A phenylalanine on a long loop of the transcriptional regulator MntR lay at the centre of the site, beside a glutamate and between a helix and a proline-rich stretch. A nanobody directed at this surface was varied by substitution, and each mutant was compared with the best design so far, the baseline. All structures and changes in binding were computed, and none was measured.

Target sequence: MSTISKENYLKTLYTKDKIENVVVTTSQIAESLNVSNAATSEMAKKLSNQGLVNYKKYKGIELTNRGEKIALNVLRRHRLWELFLMEVLNLTWDEVHDEAELLEHQTSENLIDKIDEYLNFPEFDPHGSPIPNKKGKLPLMPKLKPLLSGEEGATYKVARVSDKNSELIKYFTKIGLTLNKKIKIIEKLTFDNSIVIELNNSSISLSEKTAQSVFLK

Starting nanobody: EVQLLESGGGEVQPGGSLRLSCAASGFPFFGLVLSWYRQAPGKQREWVSIIFPFGVTEYAESVKGRFTISRDNAKNTLYLQMSSLRAEDTAVYYCARVNVYWDYEDLSSADYWGQGTLVTVKP

A model of the two together, with the target as the first chain:
């Protein structure tokens, strides 16, 4: 349990800091992991003592080089499992995240390397997310526009959906917001930063938090 | 080992259309970045188009608006729909897997090639 909590902490920190470009606090990590602020602060101390994170000003936390390597290895295992489970074992797009979360912490380097080889060294997972290679490098990404940065009246296609939350992926599947789908931005509401889109000839309102998970091309 | 097999080439009149296919044997395309290249007689091989698994595409300027790259991961097949063909499109067309881990900024870098399929646009 504590080893799994360590890896999830580092993975979450990496995702928020390096992918979402968010200054990361212990309370943000606690929210993402659904644990207490006290447990999150205690883990931060343990990880700092192990040389895996550093404290930053304004109560921020960042990965060290060692911490980043661990986080990237966890992320690699997670995303390779998602791809394998979906494309080889036929789990659905919205099922693979939870299964990958269970498997990623228990998978040996030898096993994940064999899965990587079997899949012919894939660069991207089923949700459009980059898969770190064995040496911890990420594939080159085309520039993608966040949904919240889209222009009213413009039409785009969905290029990536964040895989941080299986409930969110299930919601997107339910409303038909999946990869390569056309969407038109109808209205951006300034009072709550929500966004109205046209999808499948219907208008759908997305909260700011929900919209943050969608990237366009 | 990756084996890629192109098909669908042939002779066509100017302004005509062809659809090329590229099938992989032995393992899936999903998760891979794929491209088409071509080589005209007496010329160096040149990049034509690239497609990412999530549907982002790019095209060489010479074919933009006339060619459409697509993929069907369930069938392990890459396609190139060519329309408004011109004499200068005469070439052997190759599908390829592109390696994007090594900080390549030039999308012309490819690791695996097929044997090619000939497209001839007659005058």
């Amino acid at each position: 349990m504590s080893t799994i909590s360590k890896e999830n902490y580092l993975k979450t920190l990496y995702t928020k800091d390096k992918i979402e470009n968010v200054v990361v606090t212990t309370s943000q990590i606690a929210e993402s992991l659904n644990v207490s602020n006290a447990a999150t602060s205690e883990m931060a101390k343990k990880l700092s003592n192990q040389g895996l994170v550093n404290y930053k000003k304004y109560k921020g936390i960042e990965l060290t080089n060692r911490g980043e390597k661990i986080a990237l290895n966890v992320l690699r295992r997670h995303r390779l499992w998602e791809l394998f489970l979906m494309e080889v074992l036929n789990l659905t797009w919205d099922e693979v995240h939870d299964e990958a979360e269970l498997l990623e912490h228990q998978t040996s380097e030898n096993l994940i390397d064999k899965i990587d080889e079997y899949l012919n060294f894939p660069e991207f997972d089923p949700h459009g997310s980059p898969i770190p290679n064995k040496k911890g490098k990420l594939p080159l990404m085309p520039k993608l526009k966040p949904l919240l940065s889209g222009e009213e009246g413009a039409t785009y296609k969905v290029a990536r959906v964040s895989d941080k939350n299986s409930e969110l992926i299930k919601y997107f599947t339910k409303i038909g917001l999946t990869l390569n789908k056309k969407i038109k931005i109808i209205e951006k509401l300034t009072f709550d930063n929500s966004i109205v889109i046209e999808l499948n000839n219907s208008s759908i309102s997305l909260s700011e938090k929900t919209a943050q998970s969608v990237f366009l091309k | 080992e990756v084996q890629l097999l192109e098909s669908g080439g042939g002779e066509v009149q100017p302004g005509g259309s062809l659809r090329l296919s590229c099938a992989a044997s032995g393992f899936p395309f999903f998760g891979l970045v794929l491209s088409w290249y071509r080589q005209a007689p007496g010329k160096q091989r040149e990049w034509v188009s690239i497609i990412f698994p999530f549907g982002v595409t790019e095209y060489a300027e010479s074919v933009k608006g006339r060619f459409t790259i697509s993929r069907d991961n369930a069938k392990n097949t890459l396609y190139l729909q060519m329309s408004s063909l011109r004499a200068e499109d005469t070439a052997v067309y190759y599908c390829a897997r592109v390696n994007v881990y090594w900080d390549y900024e030039d999308l012309s870098s490819a690791d695996y090639w097929g044997q090619g399929t000939l497209v001839t646009v007659k005058p």

With each chain numbered sequentially, the central target residues were F124 and E123. The binder's CDR1 lay between them and the helix, CDR2 covered target F124 and P142, and CDR3 reached from target N120 to L140.

The first mutant combined F30->K, G31->Y, F54->K and E105->L. Binder F30 had rested on target L83 and E87, G31 had formed backbone hydrogen bonds with target E123 and F124, and F54 had lain against target F124, G128, P142 and A159; E105 had no stable partner. Predicted affinity decreased sharply, and no reliable pose emerged. Charges in place of packed rings, or crowding at position 31, could have been responsible.

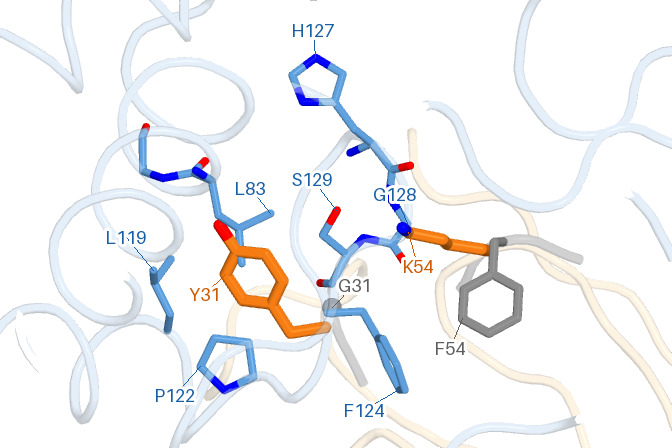
F54->K and G31->Y overlaid on the baseline pose near target L83, F124 and G128, with old side chains gray, new ones orange and target residues blue. Throughout, dashed lines are the polar contacts of just the one model drawn; the text follows the consensus of the predictions, so the two can differ.

G31->A and N99->T altered the same glycine and a CDR3 asparagine that grazed target E123. Predicted affinity was lower. The binder could not be placed with confidence, perhaps because even a methyl group was hard to accommodate in CDR1 as it stood.

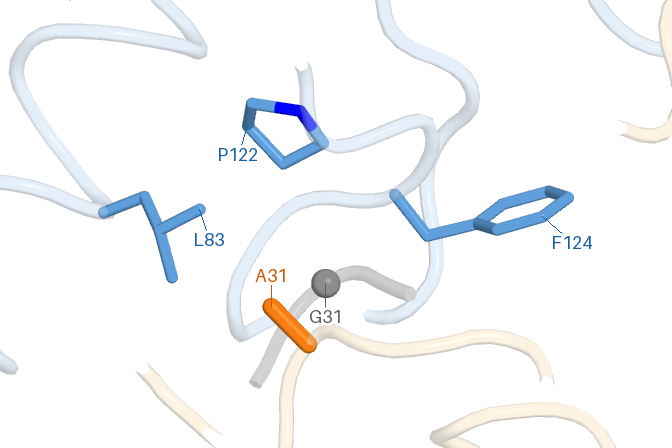
G31->A beside target L83, P122 and F124.

The next mutant carried P28->I, N99->T, V100->T and A110->V. Binder P28 and N99 had brushed target L119 and E123 respectively, V100 had contacted target E123 and P139 while pairing with the L140 backbone, and A110 had no lasting contact. The set was predicted to be beneficial and became the baseline. Both threonines hydrogen-bonded to target E123, and T100 kept the backbone pairing, although binder R97 lost its salt bridge to E123. Small hydroxyl-bearing side chains probably suited the carboxylate.

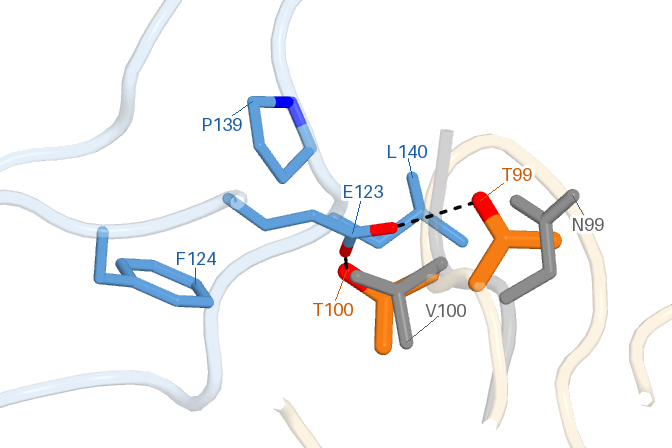
V100->T and N99->T with target E123, P139 and L140.

G31->E, F54->N, T100->I and Y101->F involved every CDR. Besides the glycine, the CDR2 ring and the new threonine, they changed a tyrosine that lay along target K137 to P139 and hydrogen-bonded to the I131 backbone. A large decrease in predicted affinity followed, with no credible pose. The loss of the CDR3 hydroxyls and a new acid near target E123 were both plausible causes.

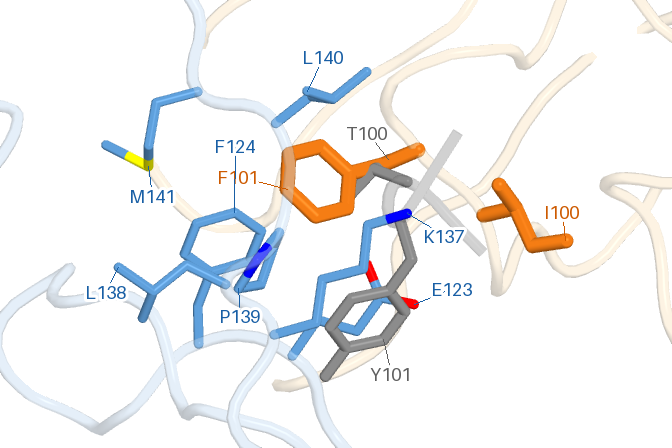
Y101->F and T100->I overlaid on the baseline pose near target E123, K137 and L140.

In the mutant with G31->I, P53->G, F54->T and W102->G, the first three positions had all met target F124, while W102 had skimmed target L140. Predicted affinity was much lower. No dependable complex was obtained, possibly because the smaller CDR2 residues left F124 uncovered.

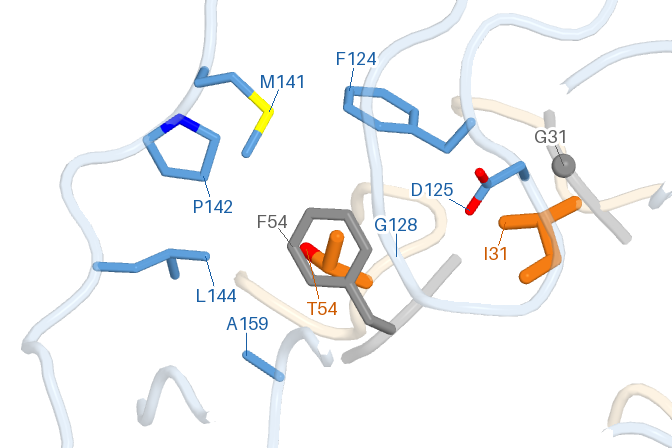
F54->T and G31->I overlaid on the baseline pose near target F124, P142 and A159.

G31->A was then paired with L32->A, changing the backbone-bonded glycine and a leucine that had leaned on target P122. Predicted affinity increased, and both were retained. Binder A32 made no stable contact, but A31 reached target L83, I28 settled onto target L83 and L119, and the G26 backbone bonded to target N120. Since A31 had fared worse beside leucine, trimming its neighbour may have let CDR1 shift toward the helix, though the backgrounds also differed elsewhere.

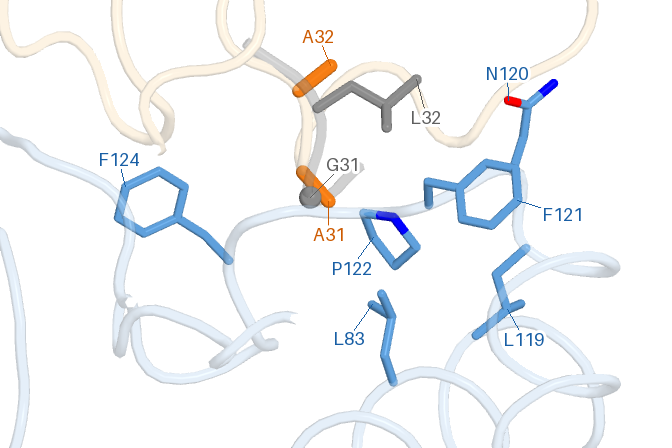
G31->A and L32->A with target L83, L119 and P122.

F54->K and T100->R placed cations where the binder had hydrogen-bonded to target K217, through the F54 backbone, and to target E123 and L140, through T100. The pair was predicted to be strongly deleterious and gave no trustworthy pose. Lysine may have been unwelcome on a largely nonpolar patch near K217, and arginine too long for the threonine's niche.

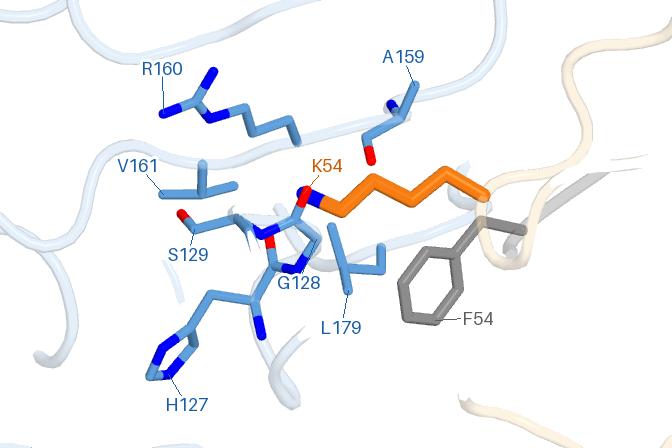
F54->K overlaid on the baseline pose near target G128, A159 and R160.

T57->S, E58->D, W102->G and L107->P were peripheral: E58 had grazed target P142, W102 had grazed target L140, and the others had no regular partner. Predicted affinity was higher, so this mutant became the baseline. None of the new residues engaged the target consistently. Elsewhere, binder F52 and T100 gained packing against target L140, and F54 against target P142, while A31 left target L83 and hydrogen bonds from T99 to target E123 and from Y101 to target K137 disappeared. These mixed changes did not clearly explain the gain.

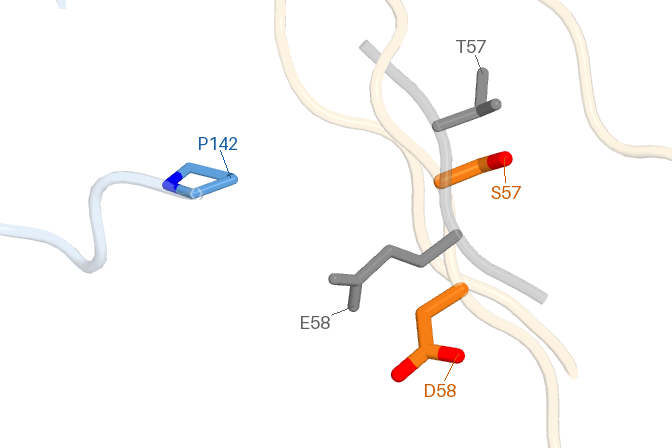
E58->D and T57->S near target P142.

Another mutant joined A31->H, F52->L, V98->Y and Y101->F. Binder A31 had paired with the central loop's backbone, F52 had spanned target F124, L140 and P142, V98 had brushed target E123, and Y101 had bonded to target I131. Predicted affinity decreased steeply, leaving no convincing pose. Bulk at position 31 was again a suspect, although no substitution was isolated.

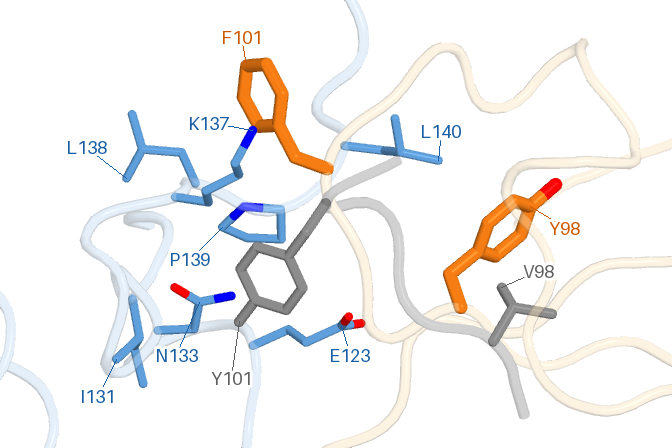
Y101->F and V98->Y with target E123, I131 and P139.

The reversions I28->P, A31->G and S57->T were combined with T99->R. Binder I28 had covered target L83, E87 and L119, A31 had bonded to target E123 and F124, T99 had lightly touched E123, and S57 had been free. The result was a lower predicted affinity. R99 formed a salt bridge with target E123, but G31 lacked the backbone bond to that glutamate and Y101 lost its bond to target I131. The charge pair apparently did not compensate.

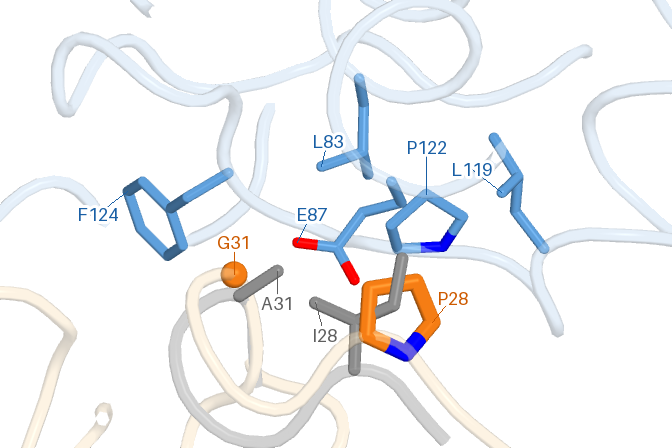
I28->P and A31->G with target L83, E87, L119 and F124.

S57->T and T99->R were also tested with A32->L, at a position without stable contact, and T100->V, which removed a hydroxyl lying between target E123 and L140. This combination was predicted to be deleterious. Binder R97 and R99 both formed salt bridges with E123, yet V100 lacked the threonine's side-chain bonds and A31 lost its backbone pairing. The latter supported the idea that A31 needed a small neighbour.

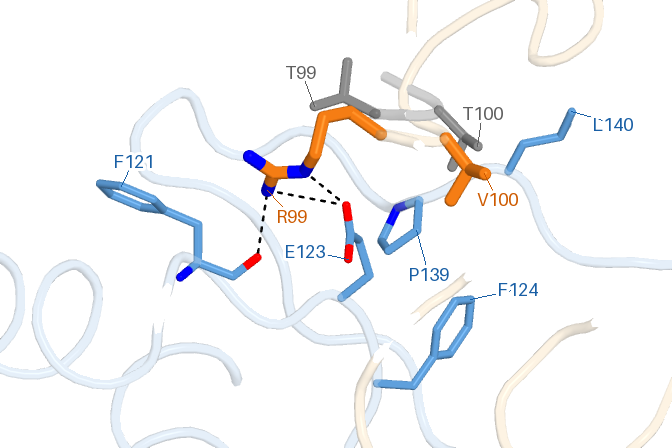
T100->V and T99->R with target F121, E123 and L140.

R97->K and Y104->F changed an arginine hydrogen-bonded to target N120 and a tyrosine resting on target L140. They were predicted to be roughly neutral, and the baseline was kept. K97 still bonded to the N120 backbone, though not to its side chain, and F104 still met L140, suggesting that neither the guanidinium nor the hydroxyl was essential.

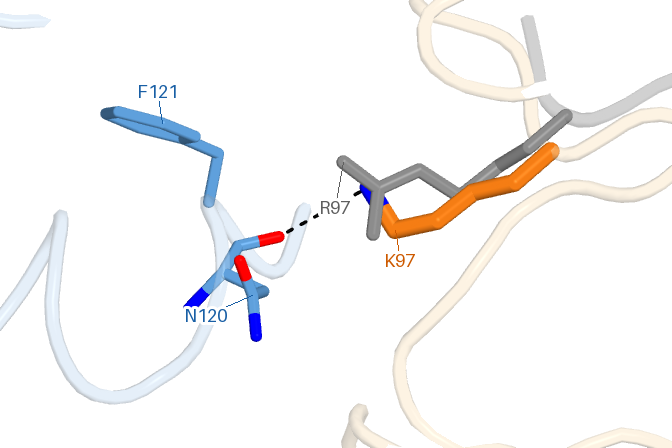
R97->K beside target N120 and F121.

I28->P, A31->G and T99->R, at positions facing the target's helix and central loop, were next accompanied by G102->W, where glycine had no steady contact. Predicted affinity was far lower. W102 only skimmed target K137 and L140, while binder F54 lost target P142, T100 its packing against L140, and Y101 its bond to target I131. The restored tryptophan may have disturbed neighbouring packing, much of which had appeared when it was removed.

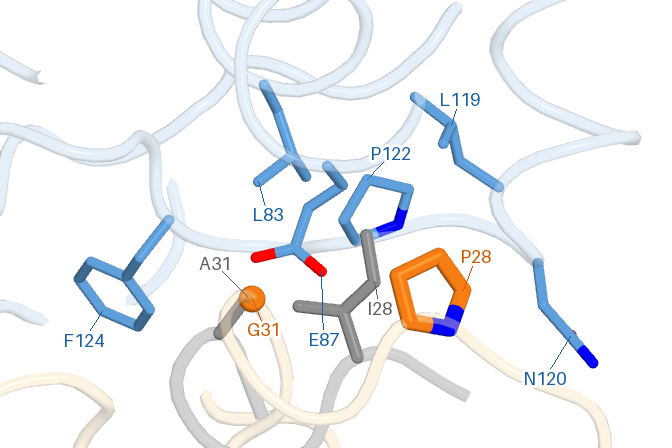
A31->G and I28->P with target E87, L119 and F124.

I28->F, F30->D, V33->W and T99->K altered two residues lying on target L83 and E87, a valine against target F124 and the threonine near target E123. Predicted affinity decreased greatly, and the binding mode was unresolved. Aspartate may have been repelled by E87, and the larger rings may not have fitted.

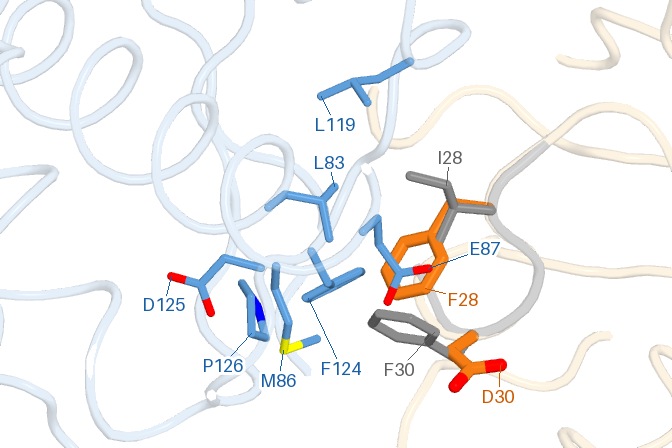
F30->D and I28->F overlaid on the baseline pose near target L83, M86 and E87.

F52->Q and Y104->I replaced two rings that shared target L140, with F52 also touching target F124 and P142. They were predicted to be severely deleterious. Without a reliable pose, the loss of aromatic cover over this nonpolar surface remained only a likely explanation.

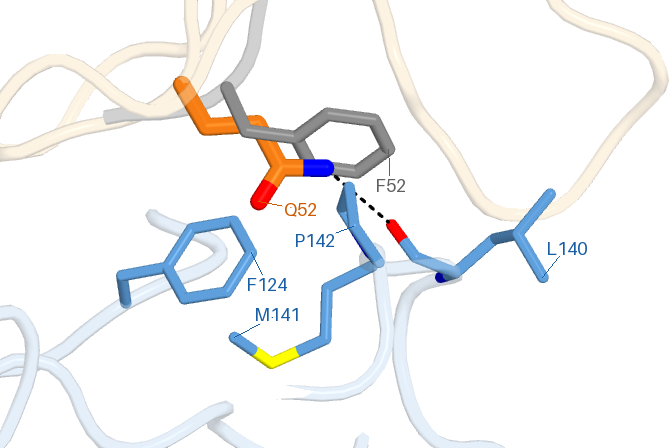
F52->Q with target F124, L140 and P142.

The best design was therefore the baseline established by the eighth mutant, carrying P28->I, G31->A, L32->A, T57->S, E58->D, N99->T, V100->T, W102->G, L107->P and A110->V. Its predicted affinity was much higher than that of the starting nanobody, and its interface was modelled with moderate confidence.

Final nanobody: EVQLLESGGGEVQPGGSLRLSCAASGFIFFAAVLSWYRQAPGKQREWVSIIFPFGVSDYAESVKGRFTISRDNAKNTLYLQMSSLRAEDTAVYYCARVTTYGDYEDPSSVDYWGQGTLVTVKP

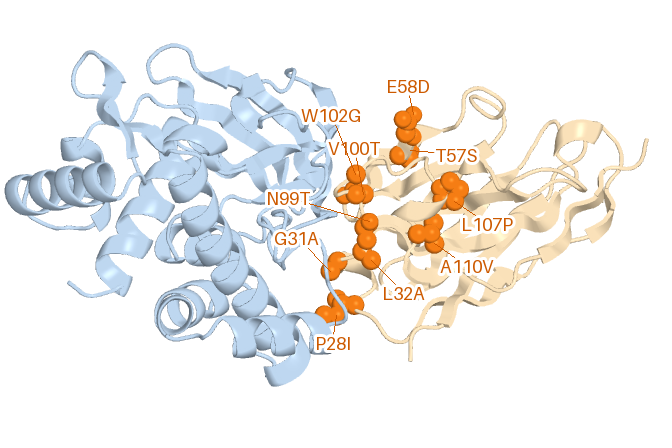
The final complex, with the target pale blue, the binder pale orange and side chains differing from the start as orange spheres.

Overall, the predictions favored nonpolar cover around a hydrogen-bonded centre. Binder F52, P53 and F54 covered target F124 and its neighbours, while hydrophobic I28 and F30 lay on the helix at target L83. In CDR3, the preferred residues were a threonine at 100 linking target E123 and L140, a tyrosine at 101 reaching the target I131 backbone, arginine or lysine at 97, and an aromatic ring at 104. Small residues were favored together at binder positions 31 and 32, and possibly at 102. The features to avoid, each seen only alongside other substitutions, were bulk at 31, charge at 30, nonaromatic replacements at 52 or 54, and long cations at 99 or 100, even when R99 gained a salt bridge to target E123.